# Side-chain changes in a nanobody against ribosome-binding factor A

The target was ribosome-binding factor A from Enterobacterales, a protein that assists maturation of the small ribosomal subunit. The site lay across its beta strands and the neighbouring helices and loops, where hydrophobic side chains were interspersed with charged ones.

Target sequence: MVDYLYRQLKIANELKRQISNILQQNISDPRINKFITVTDLLILKDLSFAKIFIMLPYKEEISNNLKETIHYLNNTTGYIRYILKKRILLHNIPKLIFYPDFSLERGRYISNIIKNILKKNM

Starting nanobody (VHH) sequence: EVKLVESGGGLVQPGGSLRLSCAASGFTFSSYMMGWYRQTPGKQRDLVADIMIGDLEEYGDSVKGRFTISRDNTKNTVYLQMNSLKPEDTAVYYCAAFPIRSFVFDYWGQGTQVTVSS

Backbone model:
Amino acid sequence: MVDYLYRQLKIANELKRQISNILQQNISDPRINKFITVTDLLILKDLSFAKIFIMLPYKEEISNNLKETIHYLNNTTGYIRYILKKRILLHNIPKLIFYPDFSLERGRYISNIIKNILKKNM
Amino acid sequence: EVKLVESGGGLVQPGGSLRLSCAASGFTFSSYMMGWYRQTPGKQRDLVADIMIGDLEEYGDSVKGRFTISRDNTKNTVYLQMNSLKPEDTAVYYCAAFPIRSFVFDYWGQGTQVTVSS
Repeated sequence: MVDYLYRQLKIANELKRQISNILQQNISDPRINKFITVTDLLILKDLSFAKIFIMLPYKEEISNNLKETIHYLNNTTGYIRYILKKRILLHNIPKLIFYPDFSLERGRYISNIIKNILKKNM
Repeated sequence: EVKLVESGGGLVQPGGSLRLSCAASGFTFSSYMMGWYRQTPGKQRDLVADIMIGDLEEYGDSVKGRFTISRDNTKNTVYLQMNSLKPEDTAVYYCAAFPIRSFVFDYWGQGTQVTVSS
């Protein structure tokens, strides 16, 4: 189990790095915000899928731009996998799925819980 | 102690409908992305549907418009409504739970067989 976790983390980190680069350097569609941030990548145990979490600047997240960006990226996965094949030594490049990252909203939630605990212990 | 138990599979005629259920325990259900995946012998596992905490849904191309994923956080259950079933939908359907962060492994059920006979 520990060996699988370590291997998955190494693969996930390399994929995250390469996908971040591809989004910045190899995708020039004007509909795509250049400030897309890959915040995390989850790879399945059998390497069949990689789930990529992305974030846009706060203003873009309020509008429908995040939803549209996710939709576009999920329709572009074939091209991204094609580039990854040239860069990464894996027998099979995982299928890619892009998701919005709600980390900012979760941070606010956790912060509010901490604030409430501190008030009670004051 | 994570447990995912699928139910609702079976034999159905083309054009028919089935509803799969997945009862989850052993983790904070409302904090996980849930999904349905399917696999036929000799083929790679395919995404059927994912549902995130905020009810954002993603579907495999071959099931868009026919299948609907939903979740009930009060019952710790995820559902897959399958309509207009085709012989190509014949597979073992697996319920899966994914942590939002990569630190923890994905969890899987034992699977439930769906057979669409022509």

All structures and outcomes here were computed, so the verdicts reflect predicted interface scores and no measured affinity. Residues are numbered sequentially along each chain, without an antibody numbering scheme. Each step altered the template, meaning the best design so far, and was compared with it.

## Step 1: M33K

M33K, in the binder's CDR1, greatly reduced predicted binding. The methionine had rested against target K51, F53 and Y99, whereas the lysine variant could not be placed reliably. A positive charge was probably unwelcome beside two aromatic rings and another lysine. The starting design remained the template.

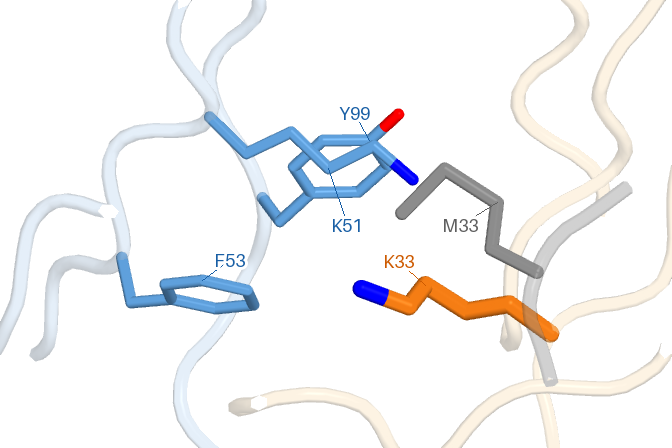
M33K is shown with the old side chain in gray, the new one in orange, and target K51, F53 and Y99 in blue. Here and below, any dashes link polar atoms that lie close in one sampled model; the text follows the consensus of the predictions, so the two can differ.

## Step 2: I53Y

Predicted binding was unchanged by I53Y in CDR2. Isoleucine and tyrosine each only grazed target R106, so the larger ring found no new partner. Nearby, binder M52 lost its contact with target F102, while binder D106 gained packing against target K45. The change was not kept.

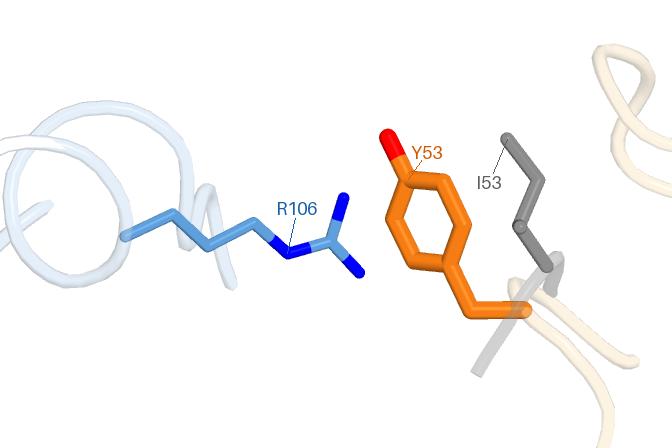
I53Y is shown beside target R106.

## Step 3: M33D

The M33D variant was inferior by the score. Methionine's contacts with target K51, F53 and Y99 gave way to an uncertain binding arrangement. Although aspartate might in principle pair with the lysine, a short, charged side chain is probably a poor cover for the two rings. Methionine stayed.

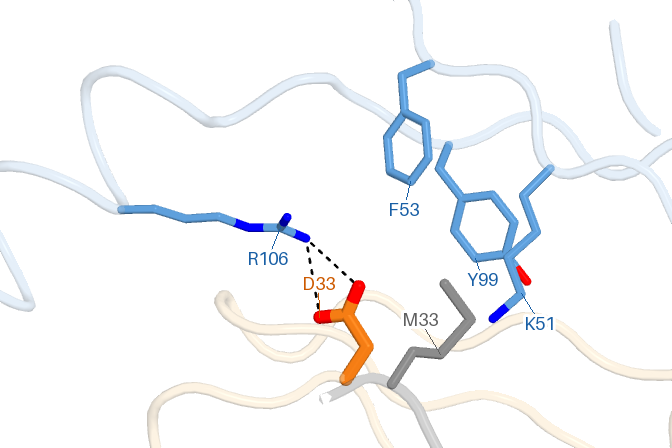
M33D is shown with target K51, F53, Y99 and R106.

## Step 4: L56F

L56F, in CDR2, was predicted to improve binding. Leucine had packed only against target P100; phenylalanine kept that contact and also reached target I70 and H71. Elsewhere, binder E58 gained a hydrogen bond to target N74, and binder M52 lost contact with target F102. The larger ring plausibly helped by spanning the space between a strand and the adjacent helix. This variant became the template.

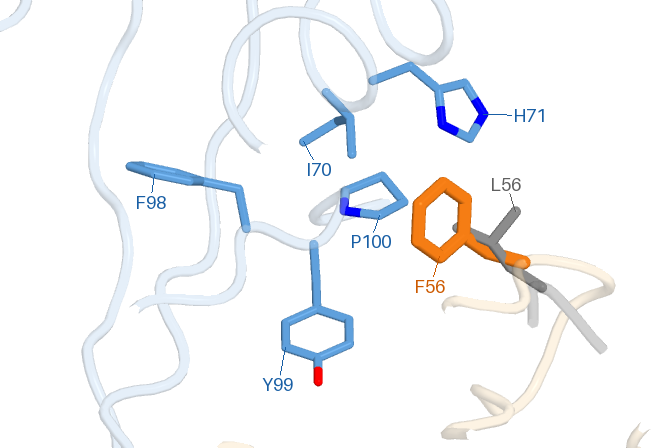
L56F is shown among target I70, H71, F98, Y99 and P100.

## Step 5: M33Y

The modelled interface deteriorated with M33Y. Of methionine's partners on the target, tyrosine retained F53 but lost K51 and Y99, and binder F105 also came away from target Y4. A rigid ring may have been unable to follow this surface as the flexible methionine did. The change was set aside.

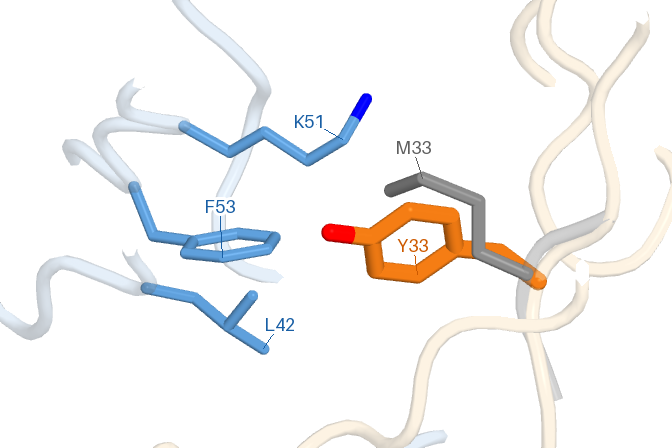
M33Y is shown near target L42, K51 and F53, with the old binder laid onto the new pose.

## Step 6: E58I

With E58I in CDR2, predicted binding improved. Glutamate had touched target N74 and formed a hydrogen bond with it, while isoleucine lay against target I97 and Y99 instead. Covering these strand residues with a branched hydrophobic side chain appeared to be worth more than the polar contact, for which water would compete. The gain came even though binder F56 lost target H71 and binder F105 lost target L5. E58I joined L56F in the template.

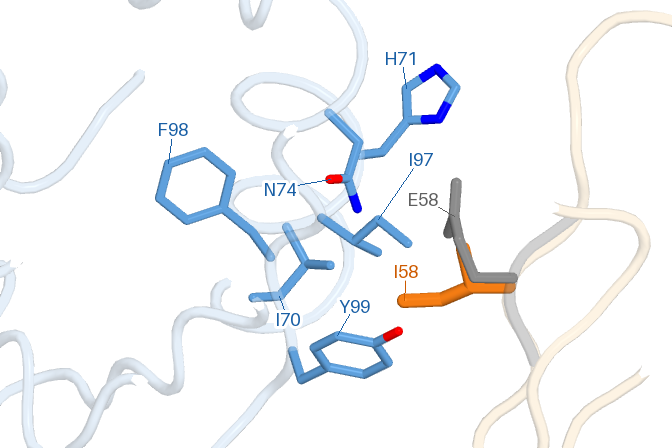
E58I is shown with nearby target residues, including N74, I97 and Y99.

## Step 7: S102Y

S102Y, in CDR3, made no appreciable difference to predicted binding. Serine had only brushed target L9, D40 and L42, and tyrosine remained in similarly faint contact with L9 and D40. The extra bulk produced no firm packing, and the template kept serine.

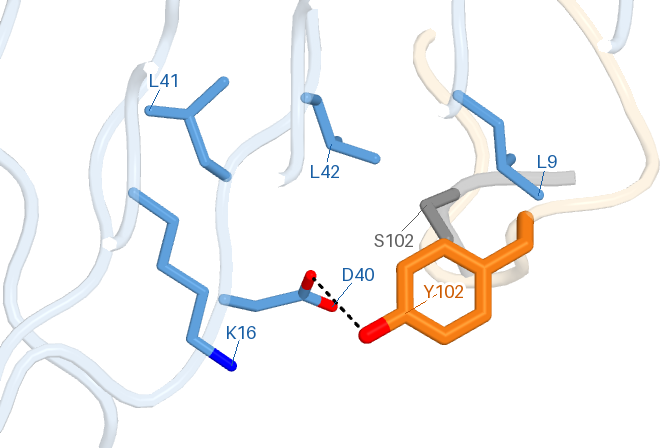
S102Y is shown near target L9, K16, D40, L41 and L42.

## Step 8: S102I

S102I was about level with the template by the score. Isoleucine lacked even serine's light contacts with the target. Binder F56 gained target F102, and binder F105 gained target L5 and Q8, but these additions brought no evident benefit. The change was not carried forward.

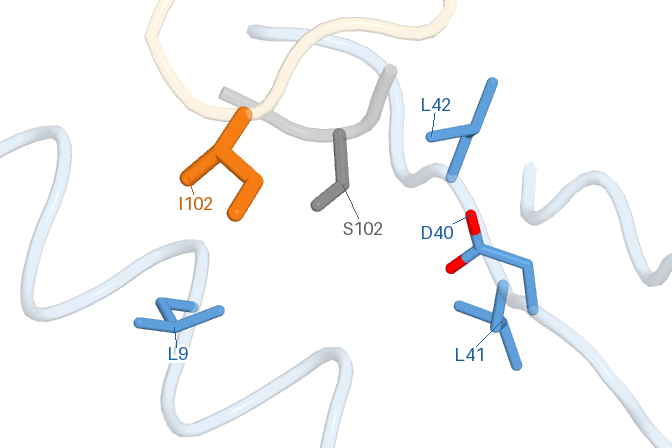
S102I is shown with target L9, D40, L41 and L42.

## Step 9: M52G + F56D + F98T + S102I

The combination M52G + F56D + F98T + S102I was predicted to impair binding severely. In the template, binder M52 had covered target F53, Y99 and P100, binder F56 had met target K67, I70 and P100, and binder F98 had lain against target L44 and K51. No dependable pose emerged for the variant.

Since S102I alone had been neutral, removal of the three large hydrophobic side chains was the likely cause, though their shares could not be separated. The template stood.

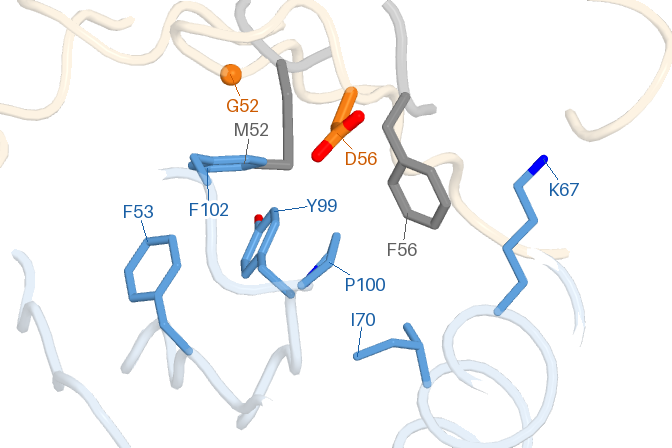
F56D and M52G are shown with target F53, K67, I70, Y99, P100 and F102.

## Step 10: M33F

M33F was far inferior by the score. Phenylalanine met target F53 and Y99, just as methionine did in this template, so the contacts did not explain the loss. Together with the tyrosine result, it suggested that the position needed methionine's slender, flexible shape as well as its nonpolar character. Methionine was retained.

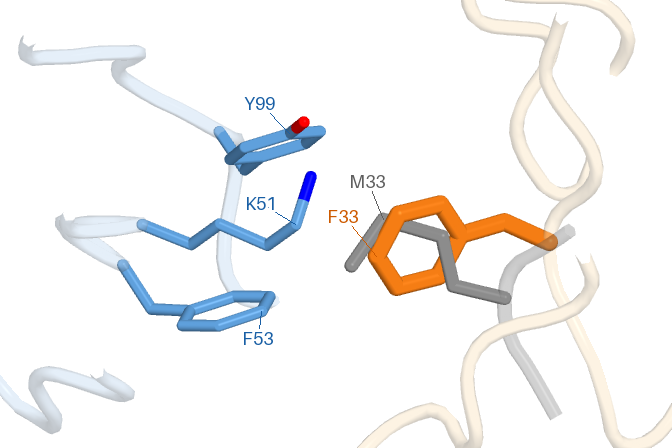
M33F is shown beside target K51, F53 and Y99.

## Step 11: F103T

The modelled interface held steady with F103T in CDR3. Phenylalanine had made only glancing contact with target L5, and threonine did the same with target L42. The ring apparently contributed little in this template, but replacing it offered no advantage, so it stayed.

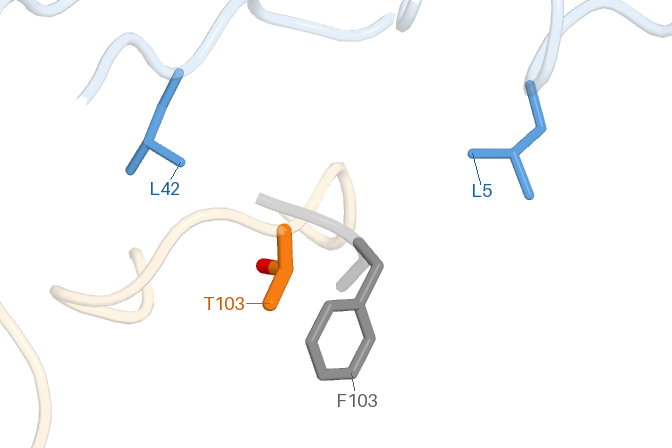
F103T is shown with target L5 and L42.

## Step 12: R101Q

R101Q, also in CDR3, left predicted binding essentially unchanged. In the starting design, the arginine had formed a salt bridge with target D101 and a hydrogen bond with target S103, but in the current template it merely skimmed target L42. Glutamine made no lasting contact, and there was probably little left to lose. Arginine remained.

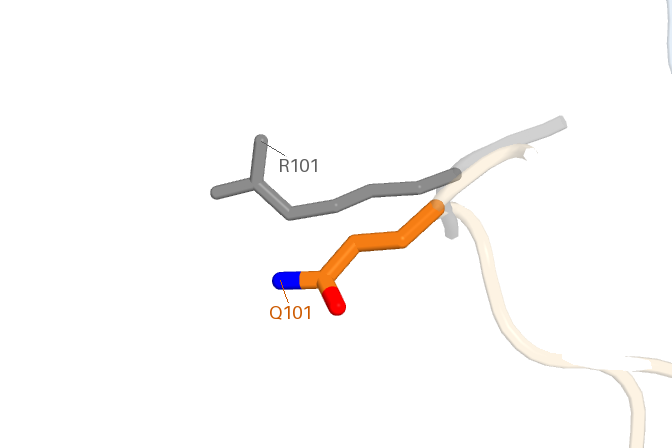
R101Q is shown with no target residue close enough to be drawn.

## Step 13: S102A

S102A was expected neither to help nor to hurt. Removing the hydroxyl ended serine's marginal contacts with target L9, D40 and L42, which suggested that they supplied little of the predicted binding. Alanine was not adopted.

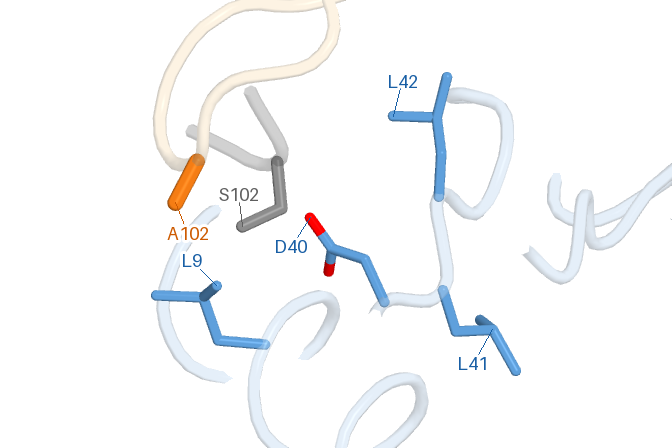
S102A is shown near target L9, D40, L41 and L42.

## Step 14: S102N

Predicted binding stayed about the same with S102N. Asparagine found no stable partner, although binder F98 picked up target L42. Small, polar, branched and aromatic replacements had now all been tolerated at binder position 102, as would be expected at the edge of an interface. The template again kept serine.

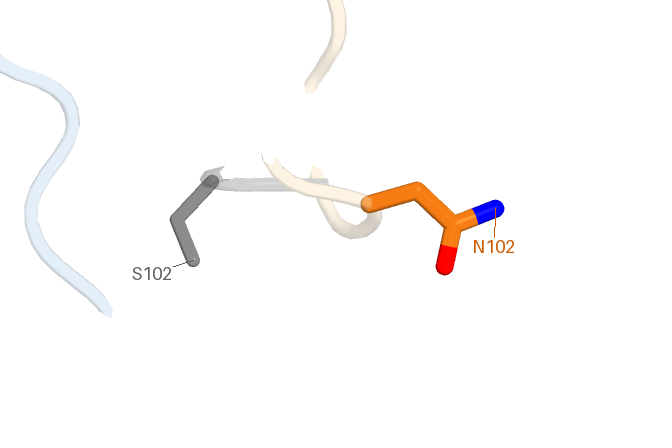
S102N is shown with the old binder laid onto the new pose and no target residue near enough to draw.

## Step 15: D50G + M52Y + F56L + D106N

The modelled interface deteriorated sharply under D50G + M52Y + F56L + D106N. Binder D50 had formed a salt bridge with target K51 and a hydrogen bond with target Y99. Binder M52 and F56 had packed around target P100, while binder D106 had engaged target L44 and the backbone of K45.

The variant had no trustworthy pose. Glycine could not have supplied aspartate's polar bonds, and F56L reversed an earlier gain, but no single change could be assigned the blame. All four were discarded.

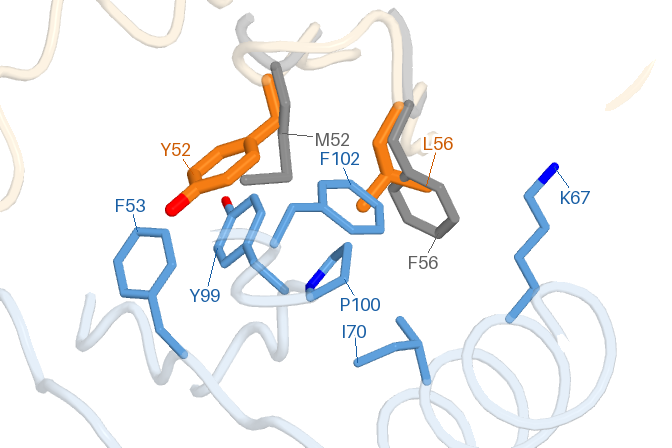
M52Y and F56L are shown near target F53, K67, I70, Y99, P100 and F102, with the variant laid onto the earlier design's pose.

## Step 16: F98D

F98D, in CDR3, was expected to hurt binding greatly. Phenylalanine had packed against target L44 and K51, whereas aspartate formed a salt bridge with that lysine. Binder D106 also lost its hold on target L44 and the K45 backbone. New contacts elsewhere, including a salt bridge from binder R101 to target D101, did not compensate.

Lysine has a long hydrocarbon stem as well as a charged tip, and covering that stem and the neighbouring leucine may have mattered more than adding a charge pair. Phenylalanine stayed.

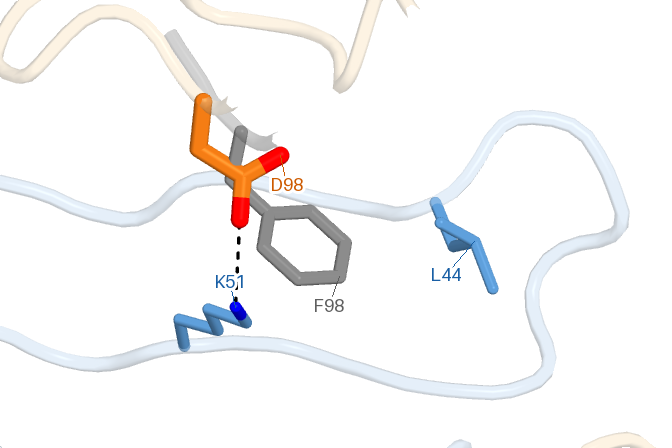
F98D is shown with target L44 and K51.

## Step 17: D106E

D106E, in CDR3, was superior by the score. Like aspartate, glutamate packed against target L44 and hydrogen-bonded to the backbone of target K45, and the adjacent binder F105 gained contact with target Q8. The extra methylene may have let the loop settle more comfortably, although such similar contacts left the reason uncertain. D106E entered the template.

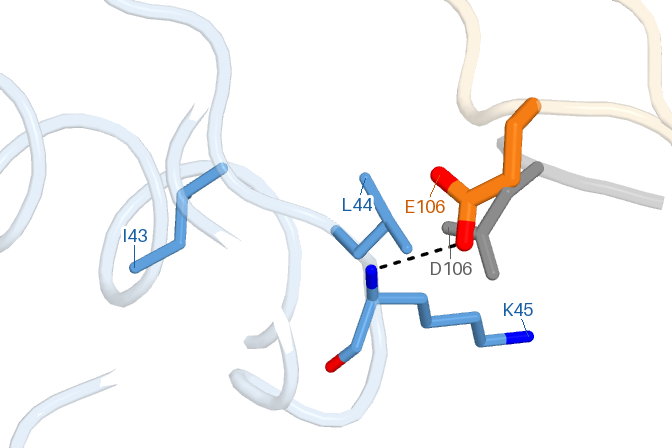
D106E is shown beside target I43, L44 and K45.

## Step 18: D50T + G54P + I58P + F98N

Predicted binding was much reduced by D50T + G54P + I58P + F98N, and the complex could not be modelled with confidence. The changes removed the acid that had paired with target K51, the isoleucine on target I97 and Y99, and the ring on target L44 and K51. Binder G54 had made no regular contact, but two new prolines could also have distorted CDR2. These effects could not be disentangled, and none of the changes was kept.

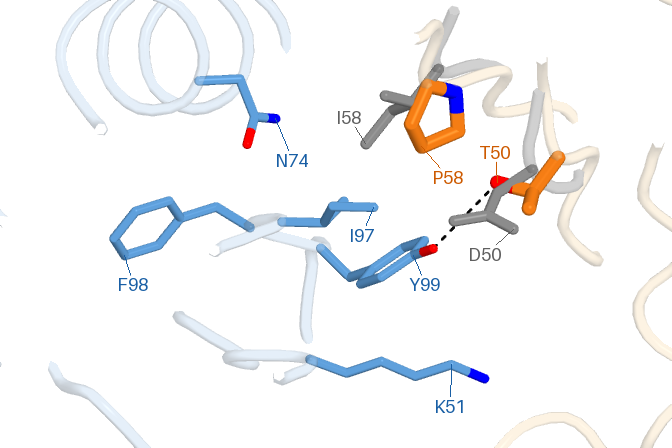
I58P and D50T are shown with target K51, N74, I97, F98 and Y99.

## Step 19: S31R + I53P + P99D + E106D

Together, S31R + I53P + P99D + E106D were predicted to improve binding. Binder position 31, in CDR1, had no persistent target contact before or after. Proline at binder position 53 gave up the packing that isoleucine had made on target R106 in this template, and binder position 99 still only grazed target L42. The restored binder D106 kept glutamate's contacts and added packing and a backbone hydrogen bond with target K45.

Elsewhere in CDR3, binder F103 settled onto target D40, L42 and F53, while binder F105 left target Y4, Q8 and K45. A repositioned loop may explain the gain, but no individual change could be credited, including the return to aspartate. All four were carried forward.

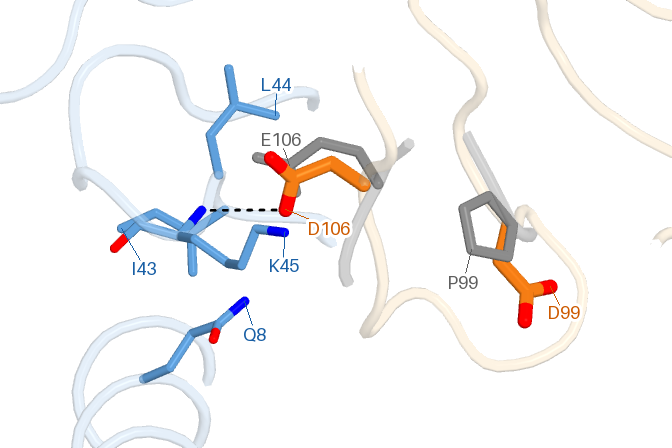
E106D and P99D are shown with target Q8, I43, L44 and K45.

## The best design and what the target favors

The variant from step 19 was the best overall, far superior to the start by the score and with a confidently predicted interface. It differed from the start by S31R + I53P + L56F + E58I + P99D.

Final sequence: EVKLVESGGGLVQPGGSLRLSCAASGFTFSRYMMGWYRQTPGKQRDLVADIMPGDFEIYGDSVKGRFTISRDNTKNTVYLQMNSLKPEDTAVYYCAAFDIRSFVFDYWGQGTQVTVSS

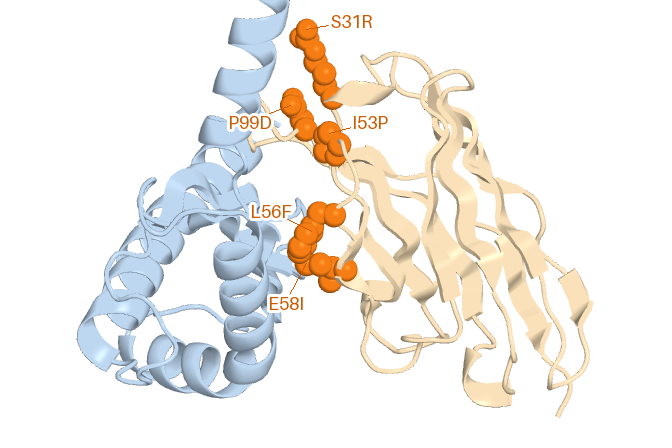
The whole final complex is shown with the target in pale blue, the binder in pale orange, and side chains that differ from the start as orange spheres.

The predictions favor well-fitted hydrophobic cover over the target's strands. In the binder, this means flexible methionine at 33 against target F53 and Y99, an aromatic ring at 56 spanning target I70 and P100, a branched nonpolar residue at 58 on target I97 and Y99, and phenylalanine at 98 over target L42, L44 and K51. Binder M52 extends this surface, although it was changed only in combinations. The binder's framework residues Y37, L47 and W108 add packing that was never tested.

Acidic binder residues supply polar contacts in the model: D50 with target K51 and Y99, D46 with target K95, and aspartate or glutamate at 106 with the target K45 backbone. Whether those charges are essential was not isolated. Binder position 102 tolerated every replacement tried alone, but rewarded none.

The predictions argue against charged or aromatic residues at binder position 33, against trading the ring at binder position 98 for a salt bridge, and against replacing several central contact residues at once.